A binder for this site on a DUF1801 domain-containing protein from a Chloroflexota bacterium had a mixed chemical problem to solve. Hydrophobic side chains on the target's strands lay among charged residues and flexible, polar loops, and one small surface had to complement them all.

Target sequence: MKSNPEVEAWFAAKKLPNERLMRRVREILLAADPRISDYIKYGSLLLGYEGDLVSFVQVQKKNVNLMFNNGAKIPGRFPHLEGSGPNARFMRFDDLAGINAREGELTRIAKAWCDLKAG

Starting minibinder, 70 residues: MSKEEAKEIVSEITDGSLPDKDVEKIADALLDFNKGIGDPETDKKYFKFLKQFIDKDEAEDILRIVQSMA

Predicted complex (target, then binder):
């Protein structure tokens, strides 16, 4: 897992109750494709490649809430991406077991995004 | 950002807790905010407006999301 000082400072300042869960999602997404990076934008933690893949939202809650900024545009079938709009999709996790159950889908989403943007 | 997408964002961040008419009002305001992104006074104005309907954390989330989708 590569270190990112900007992200570490963000976690240290925020001291969020769901930090352990957020870090697991971050770990999965960073491992999914070497083209993915993490960063802080508008005070939020995001991951992406040639554009924003996903933002952590509602970070004050105890669960993990993801918004895929361009989720509708990612090629493939992702049954656990929720939403009906032209861009945003959402995914939520209550605990570590739920996150780990979706590791494969999260990986496929990230790779498909990177392939789309490299393309 | 379309009005329908703005309404979806509001509903997602507020967990569906608002009456439809309040969601409509907020969505309209977010479309206007989207046009003025980058001005600190615009951020303050819209944050104050949102807090009439929702709590501080929800208002911050919504504004950050709209900024990220600009």
């Amino acid at each position: 897992m590569k270190s990112n000082p900007e992200v570490e400072a963000w976690f240290a300042a925020k001291k969020l109750p769901n930090e352990r869960l957020m870090r697991r999602v971050r770990e999965i997404l960073l491992a999914a494709d070497p083209r993915i990076s993490d960063y802080i934008k508008y005070g939020s933690l995001l991951l992406g490649y040639e554009g924003d893949l996903v933002s952590f939202v509602q970070v004050q809650k105890k669960n993990v809430n993801l918004m895929f900024n361009n989720g509708a545009k990612i090629p493939g079938r992702f049954p656990h991406l929720e939403g009906s709009g032209p861009n945003a999709r959402f995914m939520r996790f209550d605990d570590l077991a739920g996150i780990n159950a979706r590791e494969g889908e999260l990986t496929r989403i990230a790779k498909a995004w990177c392939d789309l943007k490299a393309g | 950002m379309s009005k329908e997408e703005a309404k979806e964002i509001v509903s997602e961040i507020t967990d569906g807790s608002l009456p439809d008419k309040d969601v409509e009002k907020i969505a309209d305001a977010l479309l206007d905010f989207n046009k003025g992104i980058g001005d600190p006074e615009t951020d303050k104005k819209y944050f104050k407006f949102l807090k009439q309907f929702i709590d501080k954390d929800e208002a911050e989330d919504i504004l950050r999301i709209v900024q990220s989708m600009a």

All structures and binding outcomes here were computed, not measured. The binder met the target mainly through helices 1 and 4, and each variant was made from the running best and compared with it.

D15L left computed binding about level. The binder's loop residue Asp15 had formed a salt bridge with target Lys61, whereas leucine only grazed target Gln58, Lys61 and Arg92. The ion pair seemed dispensable, but leucine offered no advantage and was not kept.

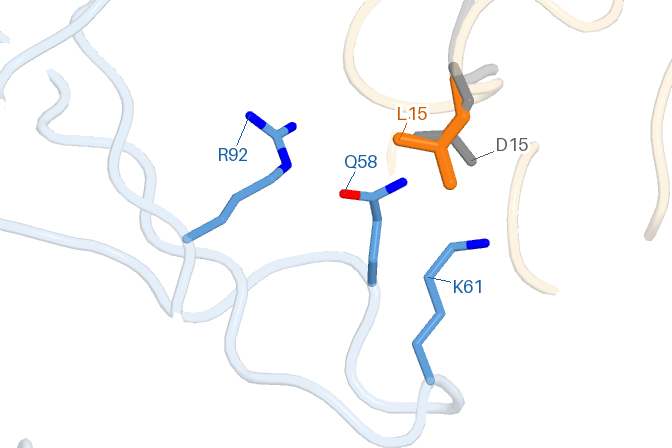
D15L beside target Gln58, Lys61 and Arg92, with the old side chain gray, the new one orange and target residues blue. Each close-up shows one of several predicted models, with close polar atoms joined by dashes; the discussion ignores those that don't recur across predictions.

E5D+D61E ranked better and became the running best. In helix 1, the shorter Asp5 kept the hydrogen bonds to target Asn87 and Ala88 and added packing against Ala88. In helix 4, the longer Glu61 still bonded to the backbone of target Gln58 and now lay against that residue and Val57. Either adjustment of acid length could have helped.

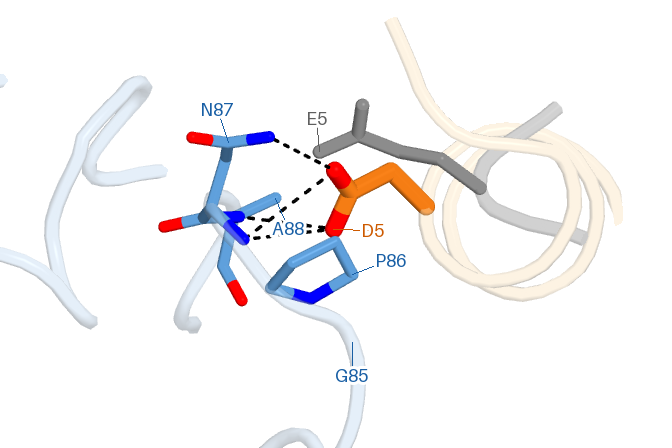
E5D at the target loop from Gly85 to Ala88.

With E8S+E61K, computed binding went down sharply, and the binder could not be placed reliably. Its Glu8 had hydrogen-bonded to the backbone of target Ser84 and Gly85, and its Glu61 to that of Gln58. Serine may have been too short, and lysine cannot accept hydrogen bonds, but their effects were not separated.

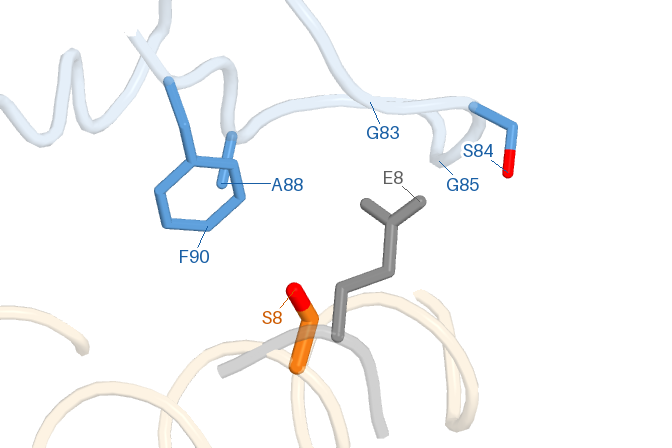
E8S near target Ser84, Gly85 and Phe90.

D5E+P40D+I65V also scored far below the running best, with no dependable binding geometry. It lengthened the acid at the target's Asn87 loop, changed a helix 3 proline that had no steady contact, and trimmed the binder side chain covering target Val57 and Met67. No single culprit could be identified.

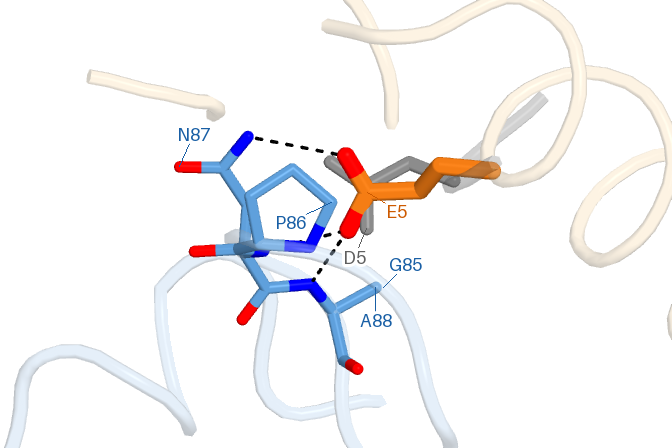
D5E beside target Pro86, Asn87 and Ala88.

E4N+D5E underperformed in silico. Binder Glu4 had only brushed target Gly85 and Pro86, and asparagine made no lasting contact, while Glu5 reproduced the contacts of Asp5. The contacts explained little, although the result was compatible with a preference for the shorter acid.

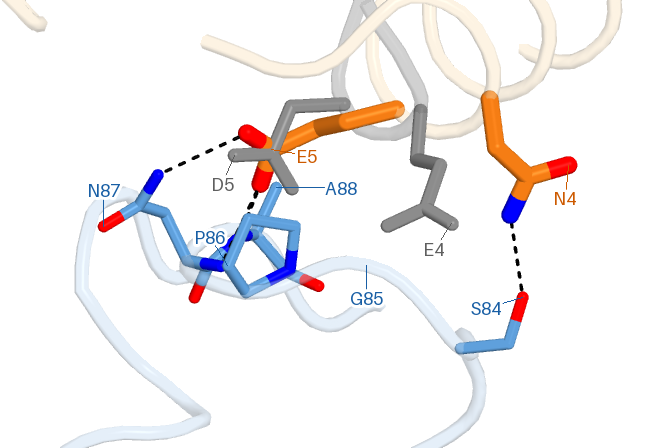
E4N+D5E along the target loop from Ser84 to Ala88.

E12V+I65A was predicted to be tolerated, without displacing the running best. In helix 1, Val12 gave up the salt bridge to target Arg92 but kept its contact with Phe90 and its backbone bond to Gln58. Binder Ala65 still reached target Met67 but lost Val57. A gain and a loss might have cancelled.

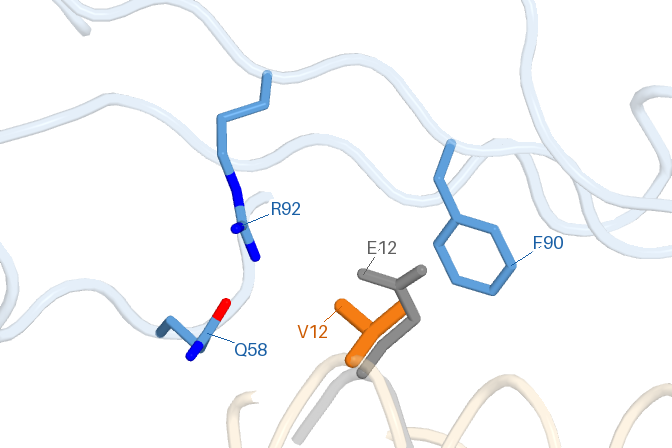
E12V among target Gln58, Phe90 and Arg92.

I9W ranked far worse. Ile9, in the binder's helix 1, had rested against target Met67, and with tryptophan the model found no convincing placement. The large indole ring probably did not fit between the helix and the target's strands.

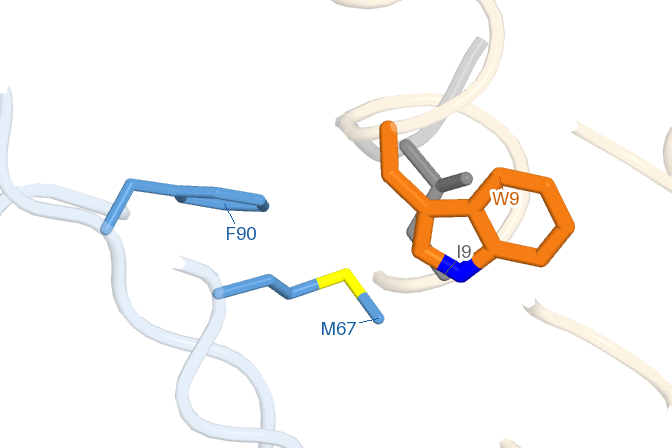
I9W near target Met67 and Phe90.

Computed binding went up with S2P, which was carried forward. Like serine, proline sat against target Pro86, and binder Glu4 gained contact with target Gly85. Proline restricts the backbone and often suits the start of a helix, so it may have steadied this end of the binder.

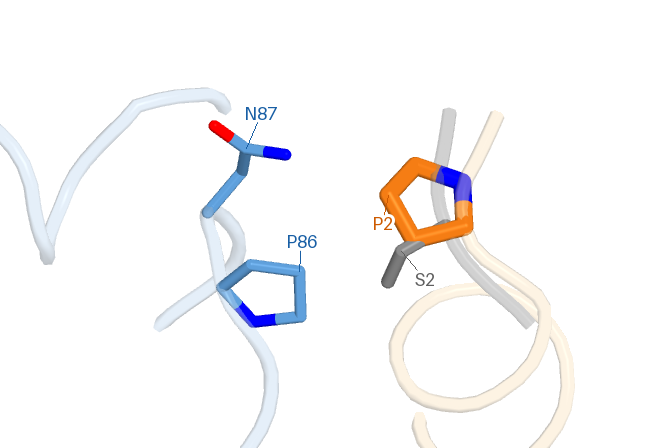
S2P next to target Pro86 and Asn87.

E8H+R64F was predicted to be severely damaging, leaving the complex poorly defined. Histidine replaced the binder acid that bonded to the target's Ser84 loop, and phenylalanine removed the helix 4 arginine's hydrogen bond to the backbone of target Tyr42. Either rigid ring could have been a poor fit.

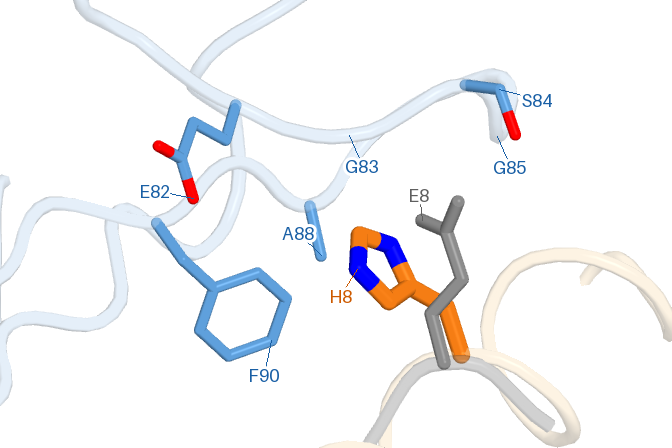
E8H facing target Ser84, Gly85 and Phe90.

S68I outperformed the running best in silico and replaced it. Serine, near the end of helix 4, had made only glancing contacts. Isoleucine nestled against target Lys41, Tyr42 and Leu46, with its backbone hydrogen-bonded to Lys41, and binder Arg64 gained a bond to target Ser44. The branched hydrocarbon apparently filled an underused hydrophobic patch.

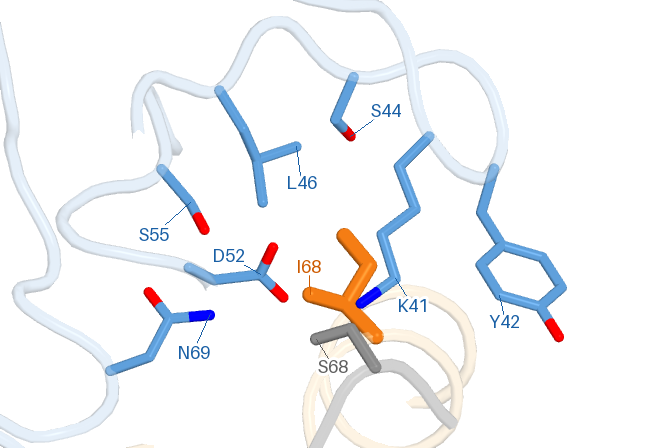
S68I among target Lys41, Tyr42 and Leu46.

E8M scored about even and was not adopted. Methionine lost the binder glutamate's hydrogen bonds to target Ser84 and Gly85 but lay against Gly83, Ala88 and Phe90. Nonpolar contact seemed able to compensate, so an acid was not essential here.

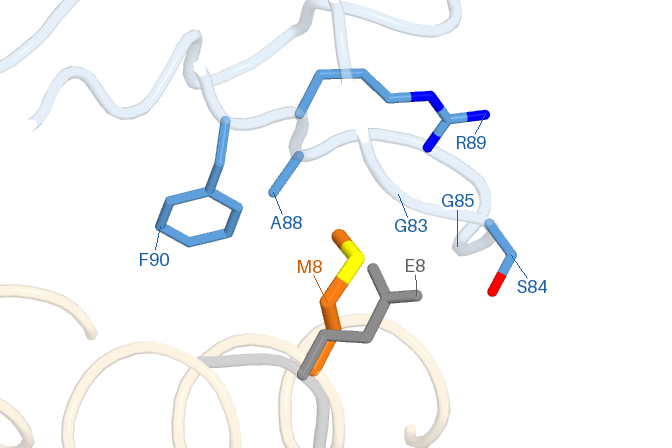
E8M beside target Gly83, Ala88 and Phe90.

For E12P+I68N, computed binding fell steeply. Binder Pro12 still touched target Phe90 but lost the bonds to Gln58 and Arg92, and proline may have distorted helix 1. Binder Asn68 added hydrogen bonds to target Lys41 and Ser44 but let go of Leu46. The added bonds did not rescue the pair.

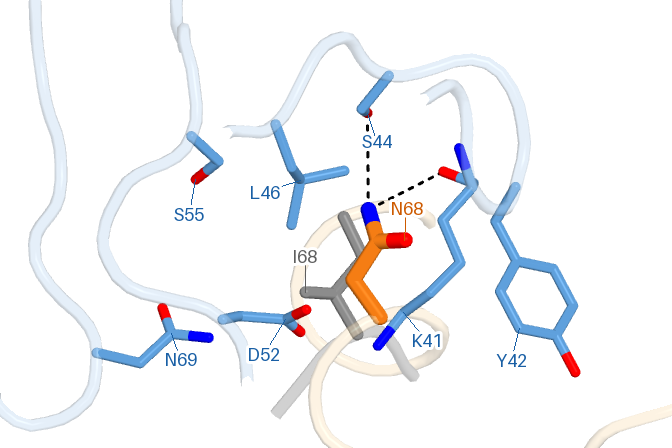
I68N near target Lys41, Tyr42, Ser44 and Leu46.

I9F+R64M ranked much worse too. Binder Phe9 met target Phe90 instead of Met67, and binder Met64 touched Gly43 in place of arginine's contacts with Tyr42 and Ser44. Binder Ile68 also lost its hold on target Lys41. As with tryptophan, an aromatic at position 9 may have been too bulky, though the arginine's loss could also have been responsible.

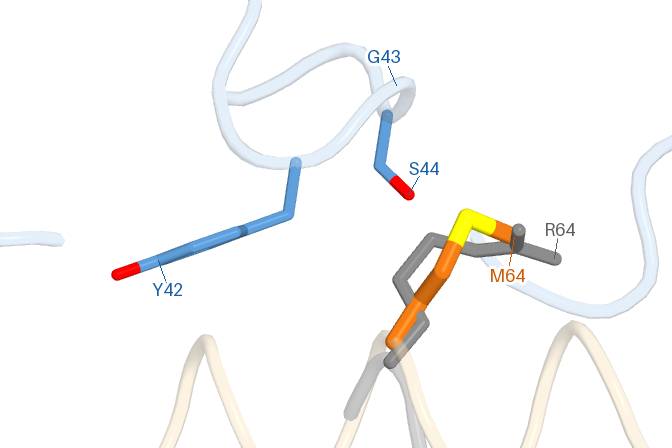
R64M beside target Tyr42, Gly43 and Ser44.

D5K+E12A+D15E scored far below the running best, and the binder shifted on the target. Its Lys5 bonded to target Asn70, abandoning the hydrogen bonds to Asn87 and Ala88. Its Ala12 lost the salt bridge to target Arg92, while its Glu15 kept the one to Lys61 but lost a bond to Gln58. Charge reversal at position 5 was a plausible cause, since lysine cannot accept bonds from backbone NH groups.

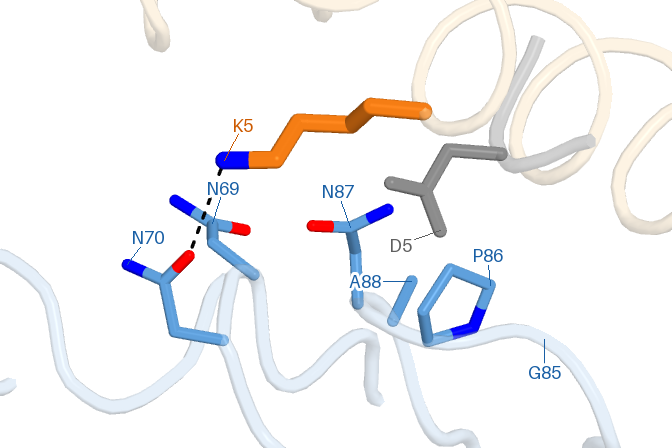
D5K near target Asn70, Asn87 and Ala88.

I68D alone was predicted to be highly damaging. Of the binder isoleucine's partners, target Lys41, Tyr42 and Leu46, aspartate retained only Tyr42. Placing a carboxylate on a hydrophobic patch, close to target Asp52, probably cost both packing and hydration.

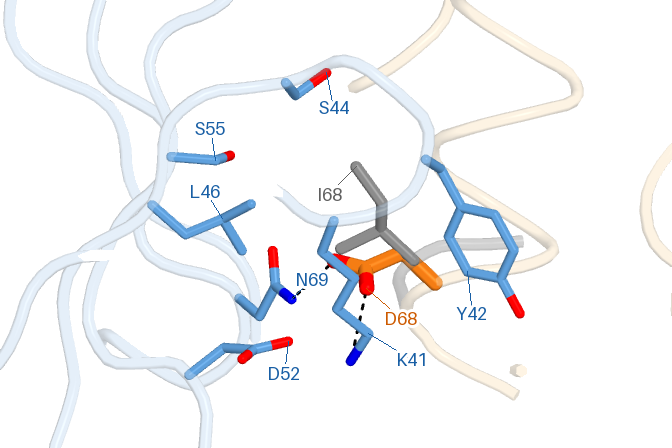
I68D among target Lys41, Tyr42, Leu46 and Asp52.

On its own, I65A ranked worse. Alanine again kept target Met67 and lost Val57, and binder Ile13 and Glu61 lost Val57 as well. Isoleucine therefore seemed to support a small hydrophobic cluster. The earlier neutral result may have reflected compensation by Val12, or the different background.

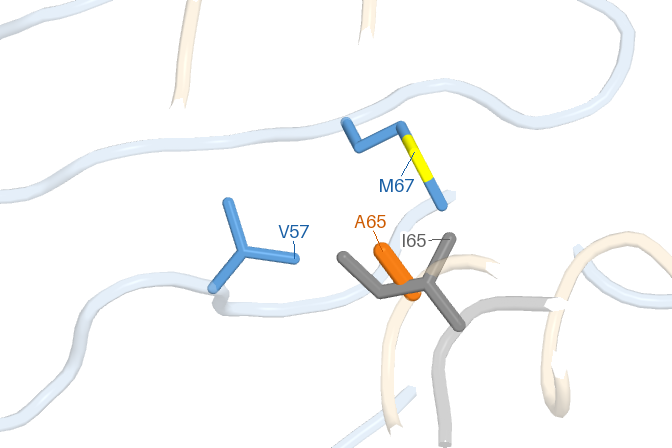
I65A facing target Val57 and Met67.

Computed binding hardly moved with E61Q, so glutamate stayed. The binder's glutamine preserved the contact with target Val57 and the hydrogen bond to the Gln58 backbone. Hydrogen bonding and reach appeared to matter more here than charge.

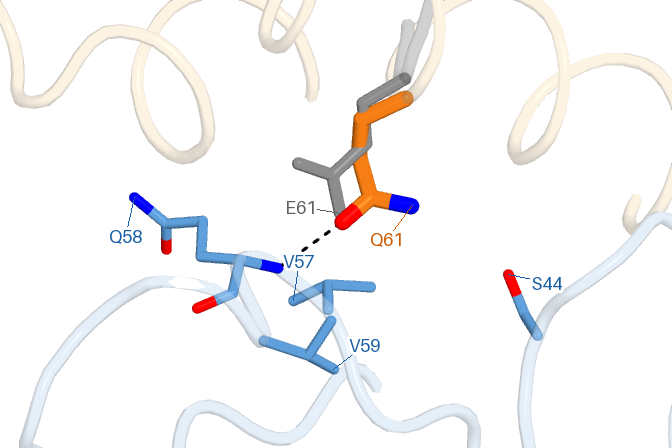
E61Q beside target Val57 and Gln58.

E8M+E12L underperformed in silico. Binder Met8 made the same contacts as when it was tolerated alone, while Leu12 kept target Phe90 but lost the bonds to Gln58 and Arg92. Binder Ile13 and Asp15 also lost contacts with target Val57 and Gln58, respectively. This pointed to leucine, or to the cost of stripping polar bonds from both positions together.

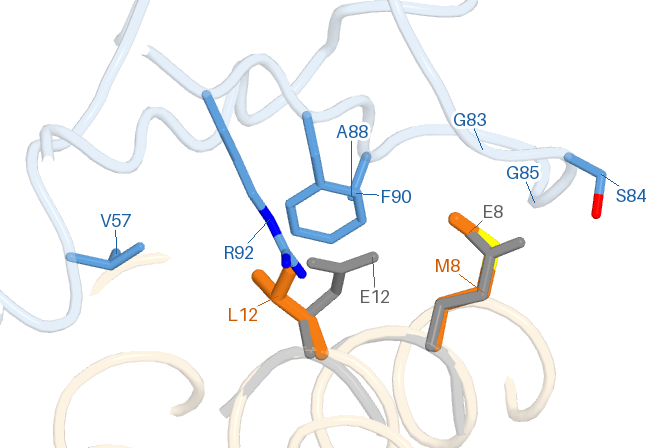
E8M+E12L around target Gln58, Ser84, Phe90 and Arg92.

E8D+E12V+Q67M was predicted to be advantageous and became the running best. Binder Asp8 kept the hydrogen bonds to target Ser84 and Gly85 with a shorter side chain. Val12 held target Phe90 and, unlike leucine, preserved the backbone bond to Gln58. The binder's new Met67 lay against target Tyr42, as glutamine had, but with a less polar surface. None of the three was tested alone, so the gain belonged to the set.

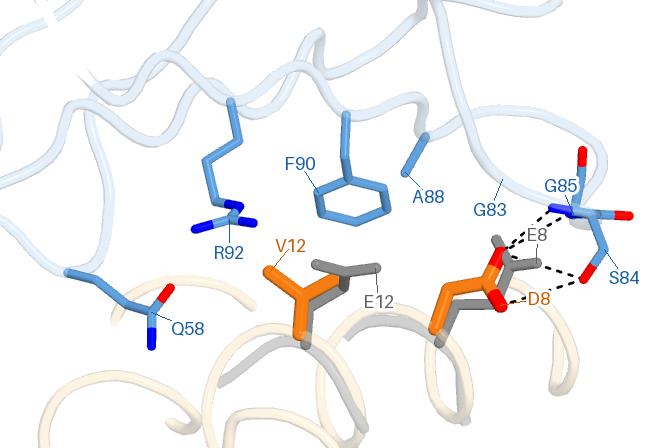
E8D+E12V near target Gln58, Ser84, Gly85 and Phe90.

That variant was the overall best, carrying S2P+E5D+E8D+E12V+D61E+Q67M+S68I. It ranked far better than the start and had a confidently predicted interface.

Final sequence: MPKEDAKDIVSVITDGSLPDKDVEKIADALLDFNKGIGDPETDKKYFKFLKQFIDKDEAEEILRIVMIMA

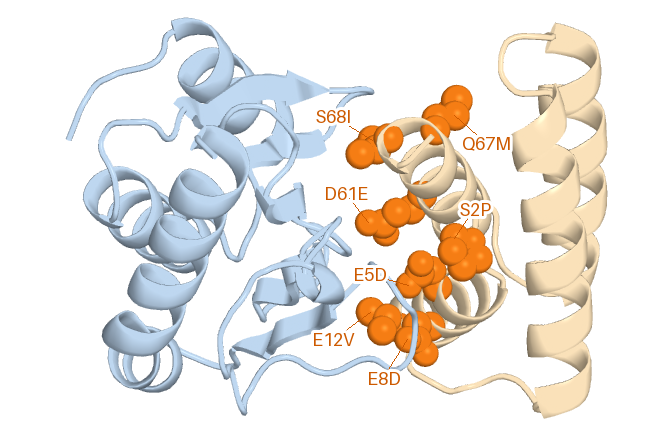
The final complex, with the target pale blue, the binder pale orange and side chains that differ from the start as orange spheres.

At the target's Ser84 to Ala88 loop, the predictions favored short hydrogen-bond acceptors, binder Asp5 and Asp8, preceded by Pro2, although methionine was tolerated at position 8. Over target Val57, Met67 and Phe90, they favored branched aliphatic residues, binder Ile9, Val12, Ile13 and Ile65. Binder position 61 suited glutamate or glutamine bonding to the Gln58 backbone. Around target Tyr42 and Leu46, the clearest preference was for binder Ile68, accompanied by Arg64 and Met67. The salt bridges from binder positions 12 and 15 appeared optional.

The predictions argued against tryptophan at binder position 9, alanine at 65 and aspartate at 68. Lysine at 5 or 61, serine or histidine at 8, phenylalanine at 9, proline or leucine at 12, asparagine at 68 and replacing Arg64 also looked risky, though each was seen only in combination with other mutations.